Side-chain replacements in a minibinder against an HTH hxlR-type domain-containing protein

The target is an HTH hxlR-type domain-containing protein.

Target sequence: MVSQTEPAAGNQTVSNGWDRDLVPDTRGETRHPEPTCPVEVALAAVGGRWTTLLLRELMHGPRSFGQLRAALPALSAKVLSERLTRLALDELIECRRQKGFPSHTVYRLTAAGQTLKPLLIELYRTGDALLRETSAHCGRSGT

Starting binder sequence: GMSAEQLAEFLEPQAENLENDPDDSEPVRYSIRSLREIARLARREGVRAGKAALRAYARYLDRVYGNY

The predicted pose of the binder on its target:
Amino acid sequence: MVSQTEPAAGNQTVSNGWDRDLVPDTRGETRHPEPTCPVEVALAAVGGRWTTLLLRELMHGPRSFGQLRAALPALSAKVLSERLTRLALDELIECRRQKGFPSHTVYRLTAAGQTLKPLLIELYRTGDALLRETSAHCGRSGT
Amino acid sequence: GMSAEQLAEFLEPQAENLENDPDDSEPVRYSIRSLREIARLARREGVRAGKAALRAYARYLDRVYGNY
Repeated sequence: MVSQTEPAAGNQTVSNGWDRDLVPDTRGETRHPEPTCPVEVALAAVGGRWTTLLLRELMHGPRSFGQLRAALPALSAKVLSERLTRLALDELIECRRQKGFPSHTVYRLTAAGQTLKPLLIELYRTGDALLRETSAHCGRSGT
Repeated sequence: GMSAEQLAEFLEPQAENLENDPDDSEPVRYSIRSLREIARLARREGVRAGKAALRAYARYLDRVYGNY
């Protein structure tokens, strides 16, 4: 049966615990970080606080450089340019020169960049839950 | 993937954006020169050479300026 061609690697016979969703095939089977591990790919794509904020802004739609500067005023032009360049190198964004006087560059997420949306949402949800769990341990002992 | 011309057309506006910013410090000037040279390299020698140079440039910035 073609649908049963899942890799037969050891994770099918060894792990039946919580990590079955995390390690569904041999690409995730490892004992040390590997650049081709899907988890490592995702971590590299969103690495750093400025990167997630930039990606979040672009999820709203195409933006010029000036619009990104205005949305992220604490981010210097140099750092913004470096982040955009890295995202483009990874093919997560693209740019287009928009005709006009003056002409300007507009940045947008590629189809690959759009795949990060669920991850960004889950980062927020998990962080919010962590804040509640750590606050609850500190704050509720008196009631 | 991105073609060599598409890569050059991405990098050149990055250099322009930095040139138009009030920050004219040496790290910014280095970035402007590097981005323009990498764009020229990509057009001259192809996208693979351009991407390799851009990755090397990105590693240099992380090492020297602590790009965090």

All structures and effects on binding described here are computed, and none has been measured.

Step 1. V28Y, in helix 2 of the binder, is predicted to leave binding about the same. Valine rests against target K78, and the larger tyrosine reaches target A77 as well. New polar contacts appear elsewhere, including a salt bridge from binder D23 to target R69, but they bring no clear benefit. The starting design remains the current lead.

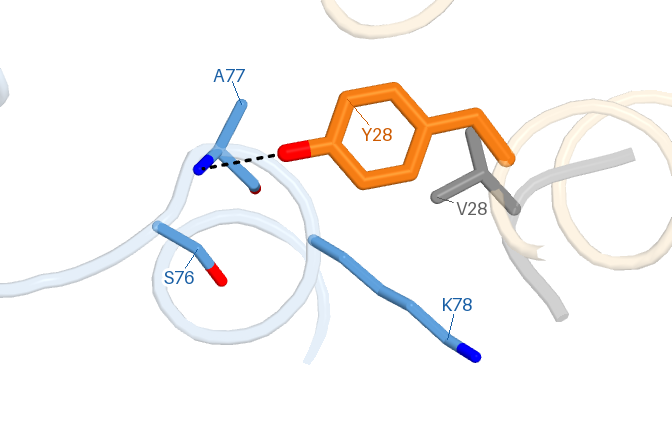
V28Y beside target S76, A77 and K78, with the old side chain in gray, the new one in orange and target residues in blue. Here and below, any dashes link polar atoms that lie close in one sampled model; the text counts only contacts that most of the models share.

Step 2. L18D, in helix 1, is predicted to diminish binding. Leucine lies against target A77, K78 and S81, whereas the aspartate variant cannot be placed reliably, so its contacts are unknown. A short, charged side chain is probably a poor substitute for nonpolar packing here, even with a target lysine nearby. Leucine stays.

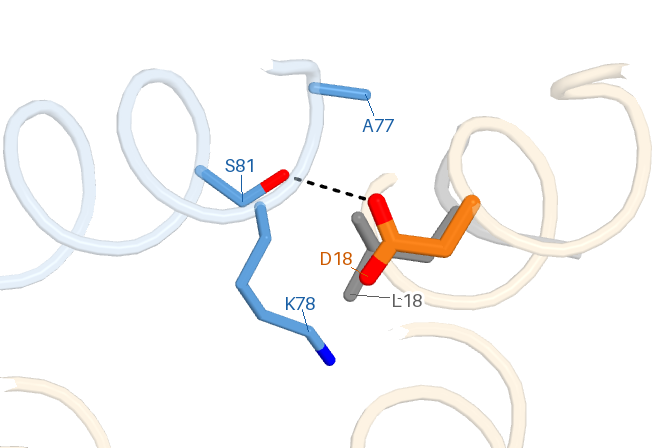
L18D with target A77, K78 and S81.

Step 3. D21V, in the loop after helix 1, is predicted to be tolerated, without a gain. Aspartate forms a salt bridge with target R69 and touches target A77. Valine gives up the charge pair but packs against both residues, and binder M2 gains a backbone hydrogen bond to target E91. The salt bridge therefore appears replaceable. The current lead is unchanged.

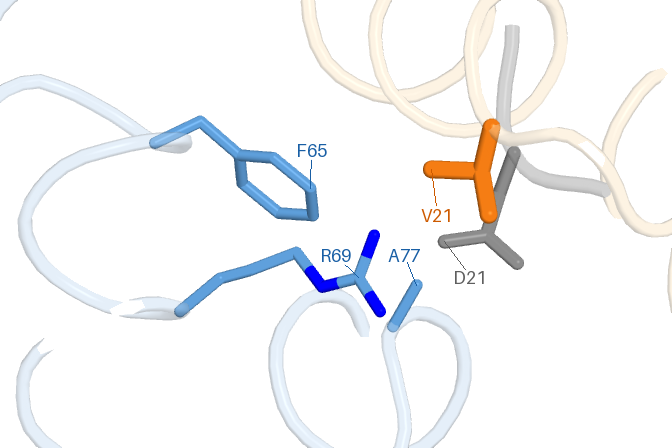
D21V with target F65, R69 and A77.

Step 4. A58L, in helix 3, gives a large predicted gain. Alanine only grazes target R86, while leucine is long enough to pack against it. Arginine has a hydrocarbon stretch beneath its charged tip, and leucine plausibly fills space beside it that a methyl group leaves open. This variant becomes the current lead.

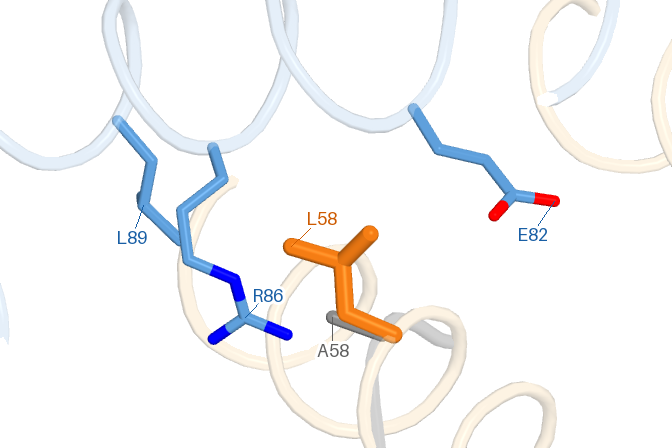
A58L with target E82, R86 and L89.

Step 5. With L61M, in helix 3, the modelled interface neither improves nor deteriorates. Leucine contacts target E82, and the more flexible methionine lies against target K78 instead. The salt bridge from binder D62 to target R86 is also lost, at no evident net cost. The replacement is not carried forward.

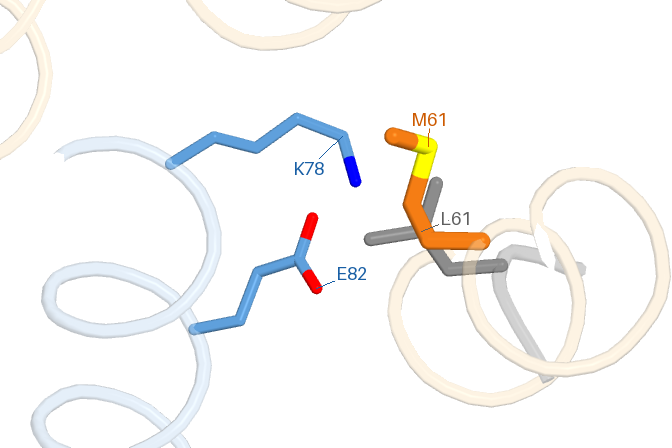
L61M with target K78 and E82.

Step 6. L54A, in helix 3, is predicted to boost binding. Leucine touches target T85 and L89, and alanine retains only L89. However, binder R55 gains a hydrogen bond to the backbone of target L89 and a salt bridge with target D90, and binder M2 settles against target A88. In exchange, binder P13 and Q14 lose their packing against target T105 and Y107, respectively, and binder D62 loses its bridge to target R86. The smaller side chain may let helix 3 sit more favorably against the target. The current lead now carries L54A and A58L.

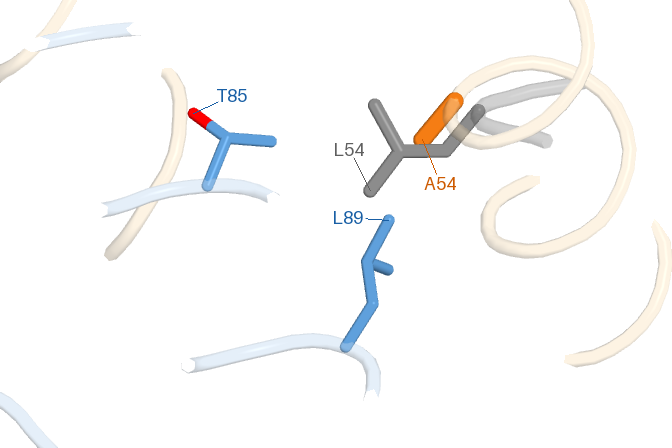
L54A with target T85 and L89.

Step 7. P27D, in helix 2, makes no appreciable difference to predicted binding. Like proline, aspartate lies against target K78, but it forms no salt bridge despite the opposite charges. Contacts gained between binder P13 and target T105, and between binder E16 and target R97, do not shift the result. The current lead keeps proline.

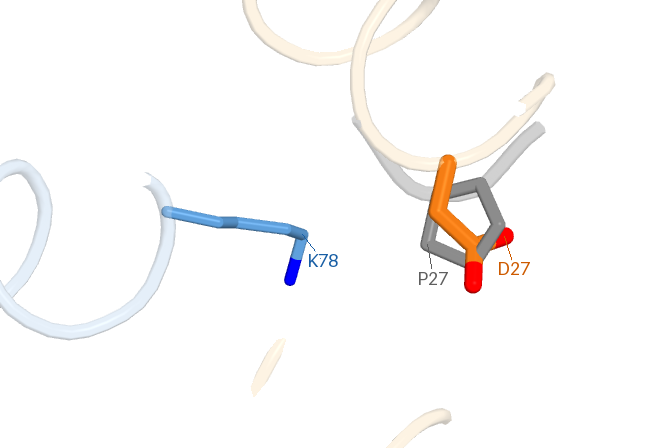
P27D with target K78.

Step 8. L61E, in helix 3, is predicted to be neutral. Glutamate preserves leucine's packing against target E82 and adds a salt bridge with target K78, but it also brings a negative charge close to E82. Attraction and repulsion may roughly cancel on this mixed surface. The current lead stands.

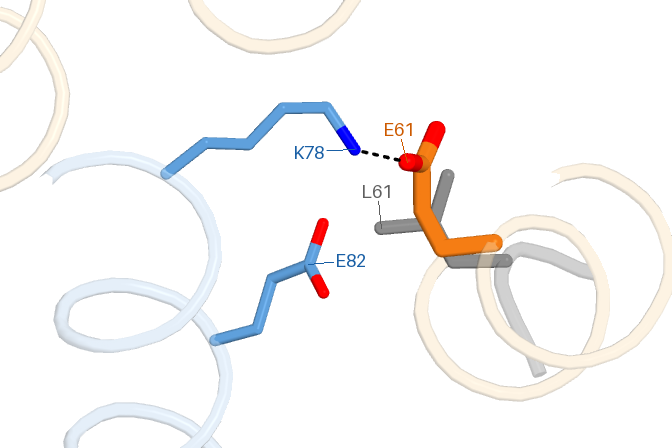
L61E with target K78 and E82.

Step 9. N67Q, in the loop at the binder's C terminus, leaves the design about as likely to bind, by the model. Neither amide side chain makes a lasting contact with the target, which probably explains why an extra methylene group matters so little. The replacement is set aside.

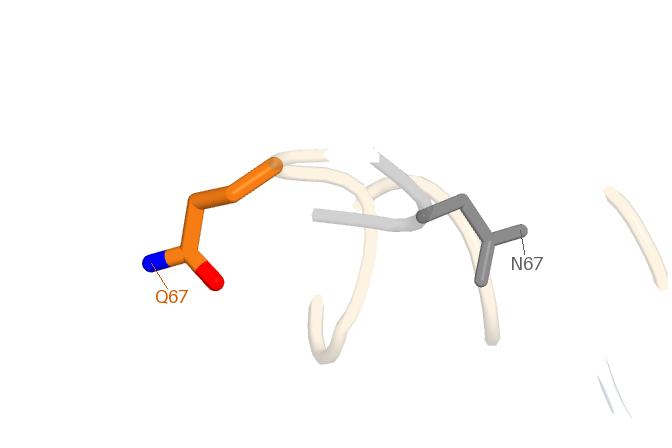
N67Q, with the old binder laid onto the new pose and no target residue close enough to be drawn.

Step 10. L58R, in helix 3, is predicted to be severely damaging. In the current lead, leucine packs against target E82, T85 and R86. Arginine trades this packing for a salt bridge with target D90 and places its positive charge near that of target R86. Binder M2 and K51 also lose their packing against target A88 and L89, respectively, although helix 1 gains some contacts. Lost nonpolar packing and charge repulsion probably outweigh these additions, and leucine is retained.

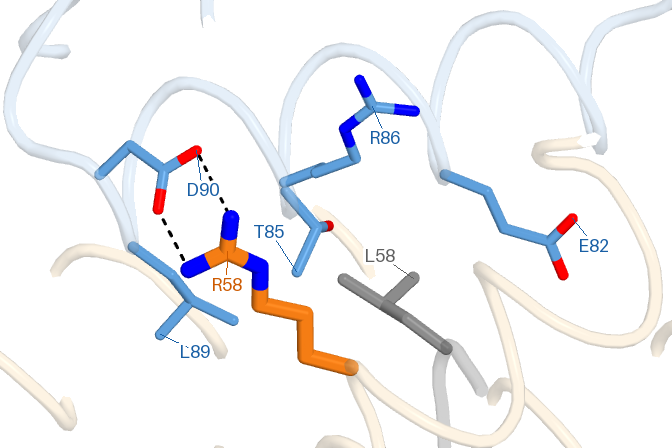
L58R with target E82, T85, R86, L89 and D90.

Step 11. M2I, in the N-terminal loop, together with A54F and L61Y, in helix 3, produces a large predicted loss. Methionine rests on target A88, whereas isoleucine only brushes A88 and E91. Phenylalanine adds target T85 to alanine's contact with L89, and position 61 shifts from target E82 to K78. Binder P27 and V28 both lose contact with K78, and binder R55 loses its hydrogen bond to the backbone of target L89. The two aromatic rings may disturb the fit of their neighbors, but no single replacement can be blamed. None is kept.

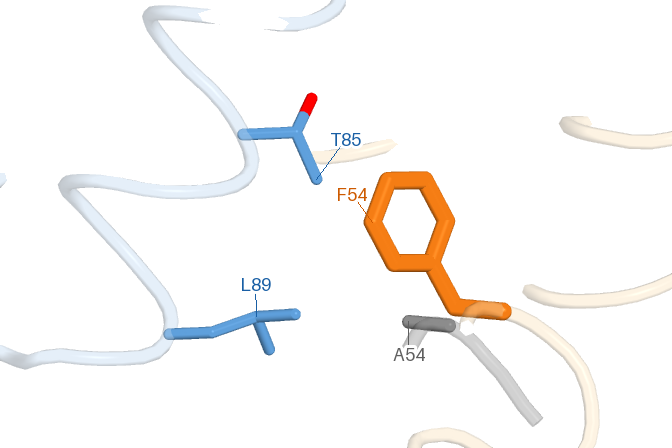
A54F with target T85 and L89.

Step 12. N17E, in helix 1, has little predicted effect. Asparagine packs against target F65 and forms a hydrogen bond with target Y107. Glutamate keeps only the packing, while binder Q14 gains packing against target S81. The hydrogen bond from position 17 thus seems dispensable in this setting. The current lead is unchanged.

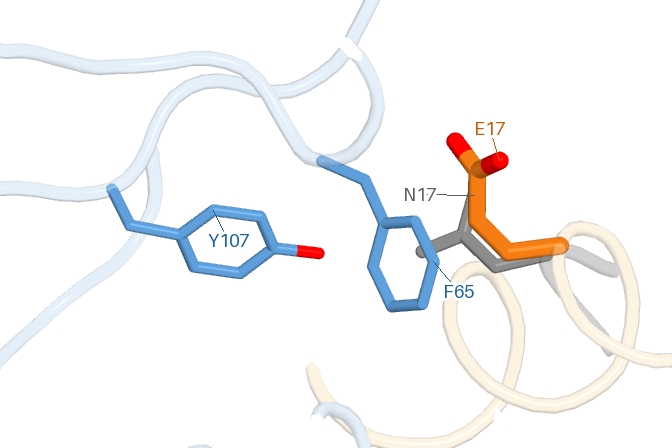
N17E with target F65 and Y107.

Step 13. With L7K, in helix 1, the modelled interface deteriorates sharply. Leucine makes only a glancing contact with target L89, and lysine has no stable partner on the target. Binder F10 loses contact with target I93, while binder P13, Q14 and E16 each gain an interaction, so the contacts do not explain a loss of this size. Leucine may instead support the binder's own hydrophobic core, where a charge would be costly. The replacement is dropped.

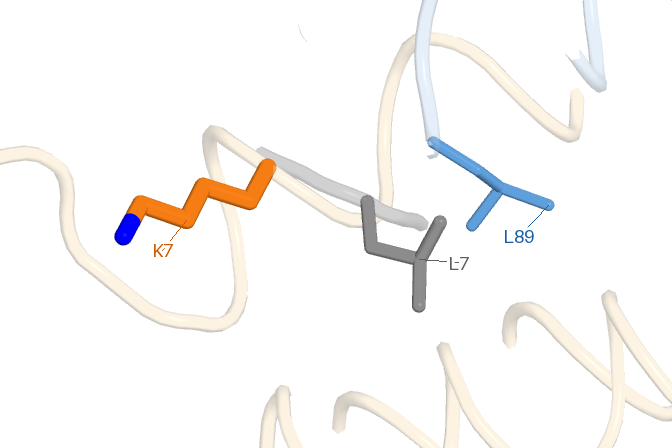
L7K with target L89.

Step 14. N17K, in helix 1, combined with A54L and L61E, in helix 3, makes the design less likely to bind, by the model. Lysine keeps the contact with target F65 but loses the hydrogen bond to target Y107. Leucine reaches target T85 as well as L89, and glutamate pairs with target K78 while staying against E82. Binder S31 and D62 gain polar contacts, but binder R55 loses its hydrogen bond to the backbone of target L89, and binder L58 parts from target E82. Because L61E alone is neutral and A54L reverses the gain of step 6, bulk at position 54 is a likely contributor, although N17K is not tested separately. The current lead stands.

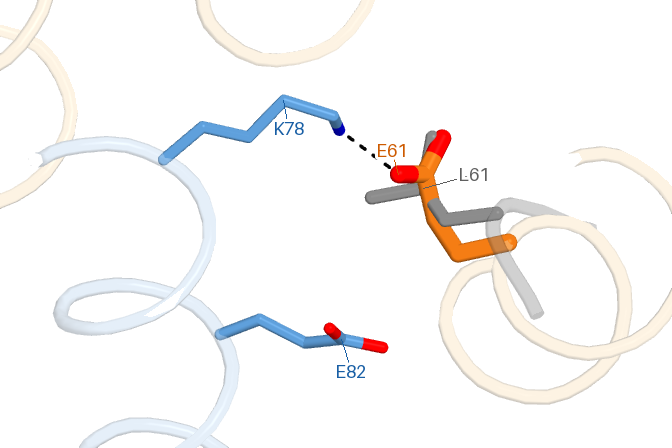
L61E, one of this step's three replacements, with target K78 and E82.

Step 15. E9L and F10Q, in helix 1, together with P27R, in helix 2, are predicted to diminish binding. Phenylalanine covers a broad, largely nonpolar patch formed by target L84, T85, A88, I93, C95 and Y107. Glutamine touches only target A88, E94 and C95, with a hydrogen bond to the C95 backbone. Position 9 loses its marginal contact with C95, and arginine at 27 stays against target K78, bringing like charges together. Reduced coverage of the patch and charge repulsion are both plausible causes, but their effects cannot be separated. All three replacements are discarded.

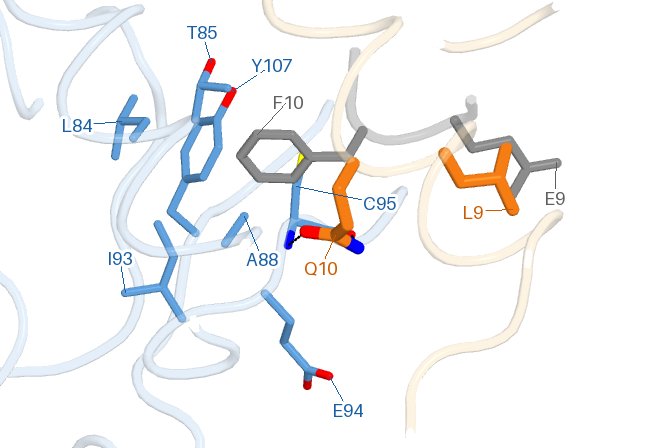
F10Q and E9L with target L84, T85, A88, I93, E94, C95 and Y107.

Step 16. P13I and N17H, in helix 1, together with P27E, in helix 2, are predicted to be advantageous. Proline at 13 scarcely reaches target T105, whereas isoleucine packs across C95, R97 and T105 on the target's strands. Histidine preserves asparagine's contact with target F65 and its hydrogen bond to target Y107. Glutamate stays against target K78 and adds the salt bridge that the shorter aspartate does not form in step 7. Binder E16 pairs with target R97, while binder F10 and L18 lose contact with target I93 and S81, respectively. Fuller packing, the added charge pairs and the removal of helical prolines could all contribute, and no one replacement can be credited. All three enter the current lead.

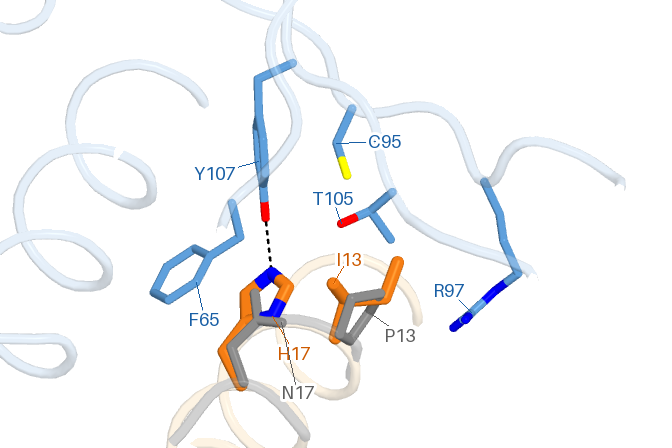
N17H and P13I with target F65, C95, R97, T105 and Y107.

Step 17. K51E, in helix 3, is predicted to be tolerated, with no net change. Reversing the charge removes the salt bridge with target E91, but glutamate still lies against target L89. Elsewhere, binder Y68 gains a contact with target R49 and binder F10 loses one with target Y107. The charge pair at position 51 appears not to be essential. The current lead keeps lysine.

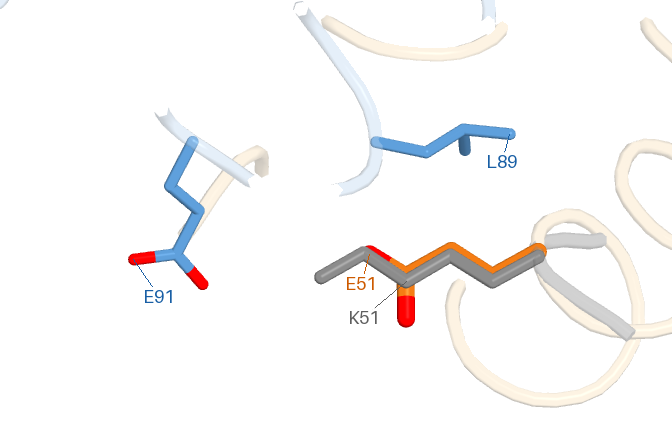
K51E with target L89 and E91.

The best design in the series is that of step 16, which carries P13I, N17H, P27E, L54A and A58L. It shows a large predicted gain in binding over the starting design, and its interface is modelled with confidence.

Final binder sequence: GMSAEQLAEFLEIQAEHLENDPDDSEEVRYSIRSLREIARLARREGVRAGKAAARAYLRYLDRVYGNY

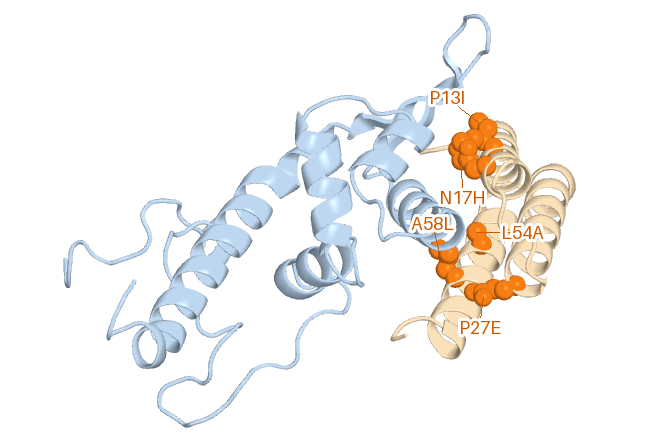
The whole final complex, with the target in pale blue, the binder in pale orange and the side chains that differ from the start as orange spheres.

The predictions favor a binder that presents nonpolar side chains of suitable size from helices 1 and 3. The clearest evidence is in helix 3, where leucine at 58 packs against target E82, T85 and R86. Alanine is preferred at 54, beside target L89, and may allow binder R55 to engage target L89 and D90. In helix 1, binder F10 covers the patch between the target's helix and strands, L18 lies against target A77 and K78, and L7 seems to matter despite little direct contact. Binder I13 on the target's strands, H17 beside target F65 and Y107, and E27 paired with target K78 are favored as a set.

The predictions disfavor the charged replacements tried at binder positions 7, 18 and 58, as well as bulk at 54. Glutamine at 10 and arginine at 27 are also suspect, although they are seen only in combination. The single replacements tried at positions 21, 28, 51, 61 and 67 change predicted binding little, even when they make or break a salt bridge, so the predictions favor preserving the nonpolar fit over adding an individual charge pair.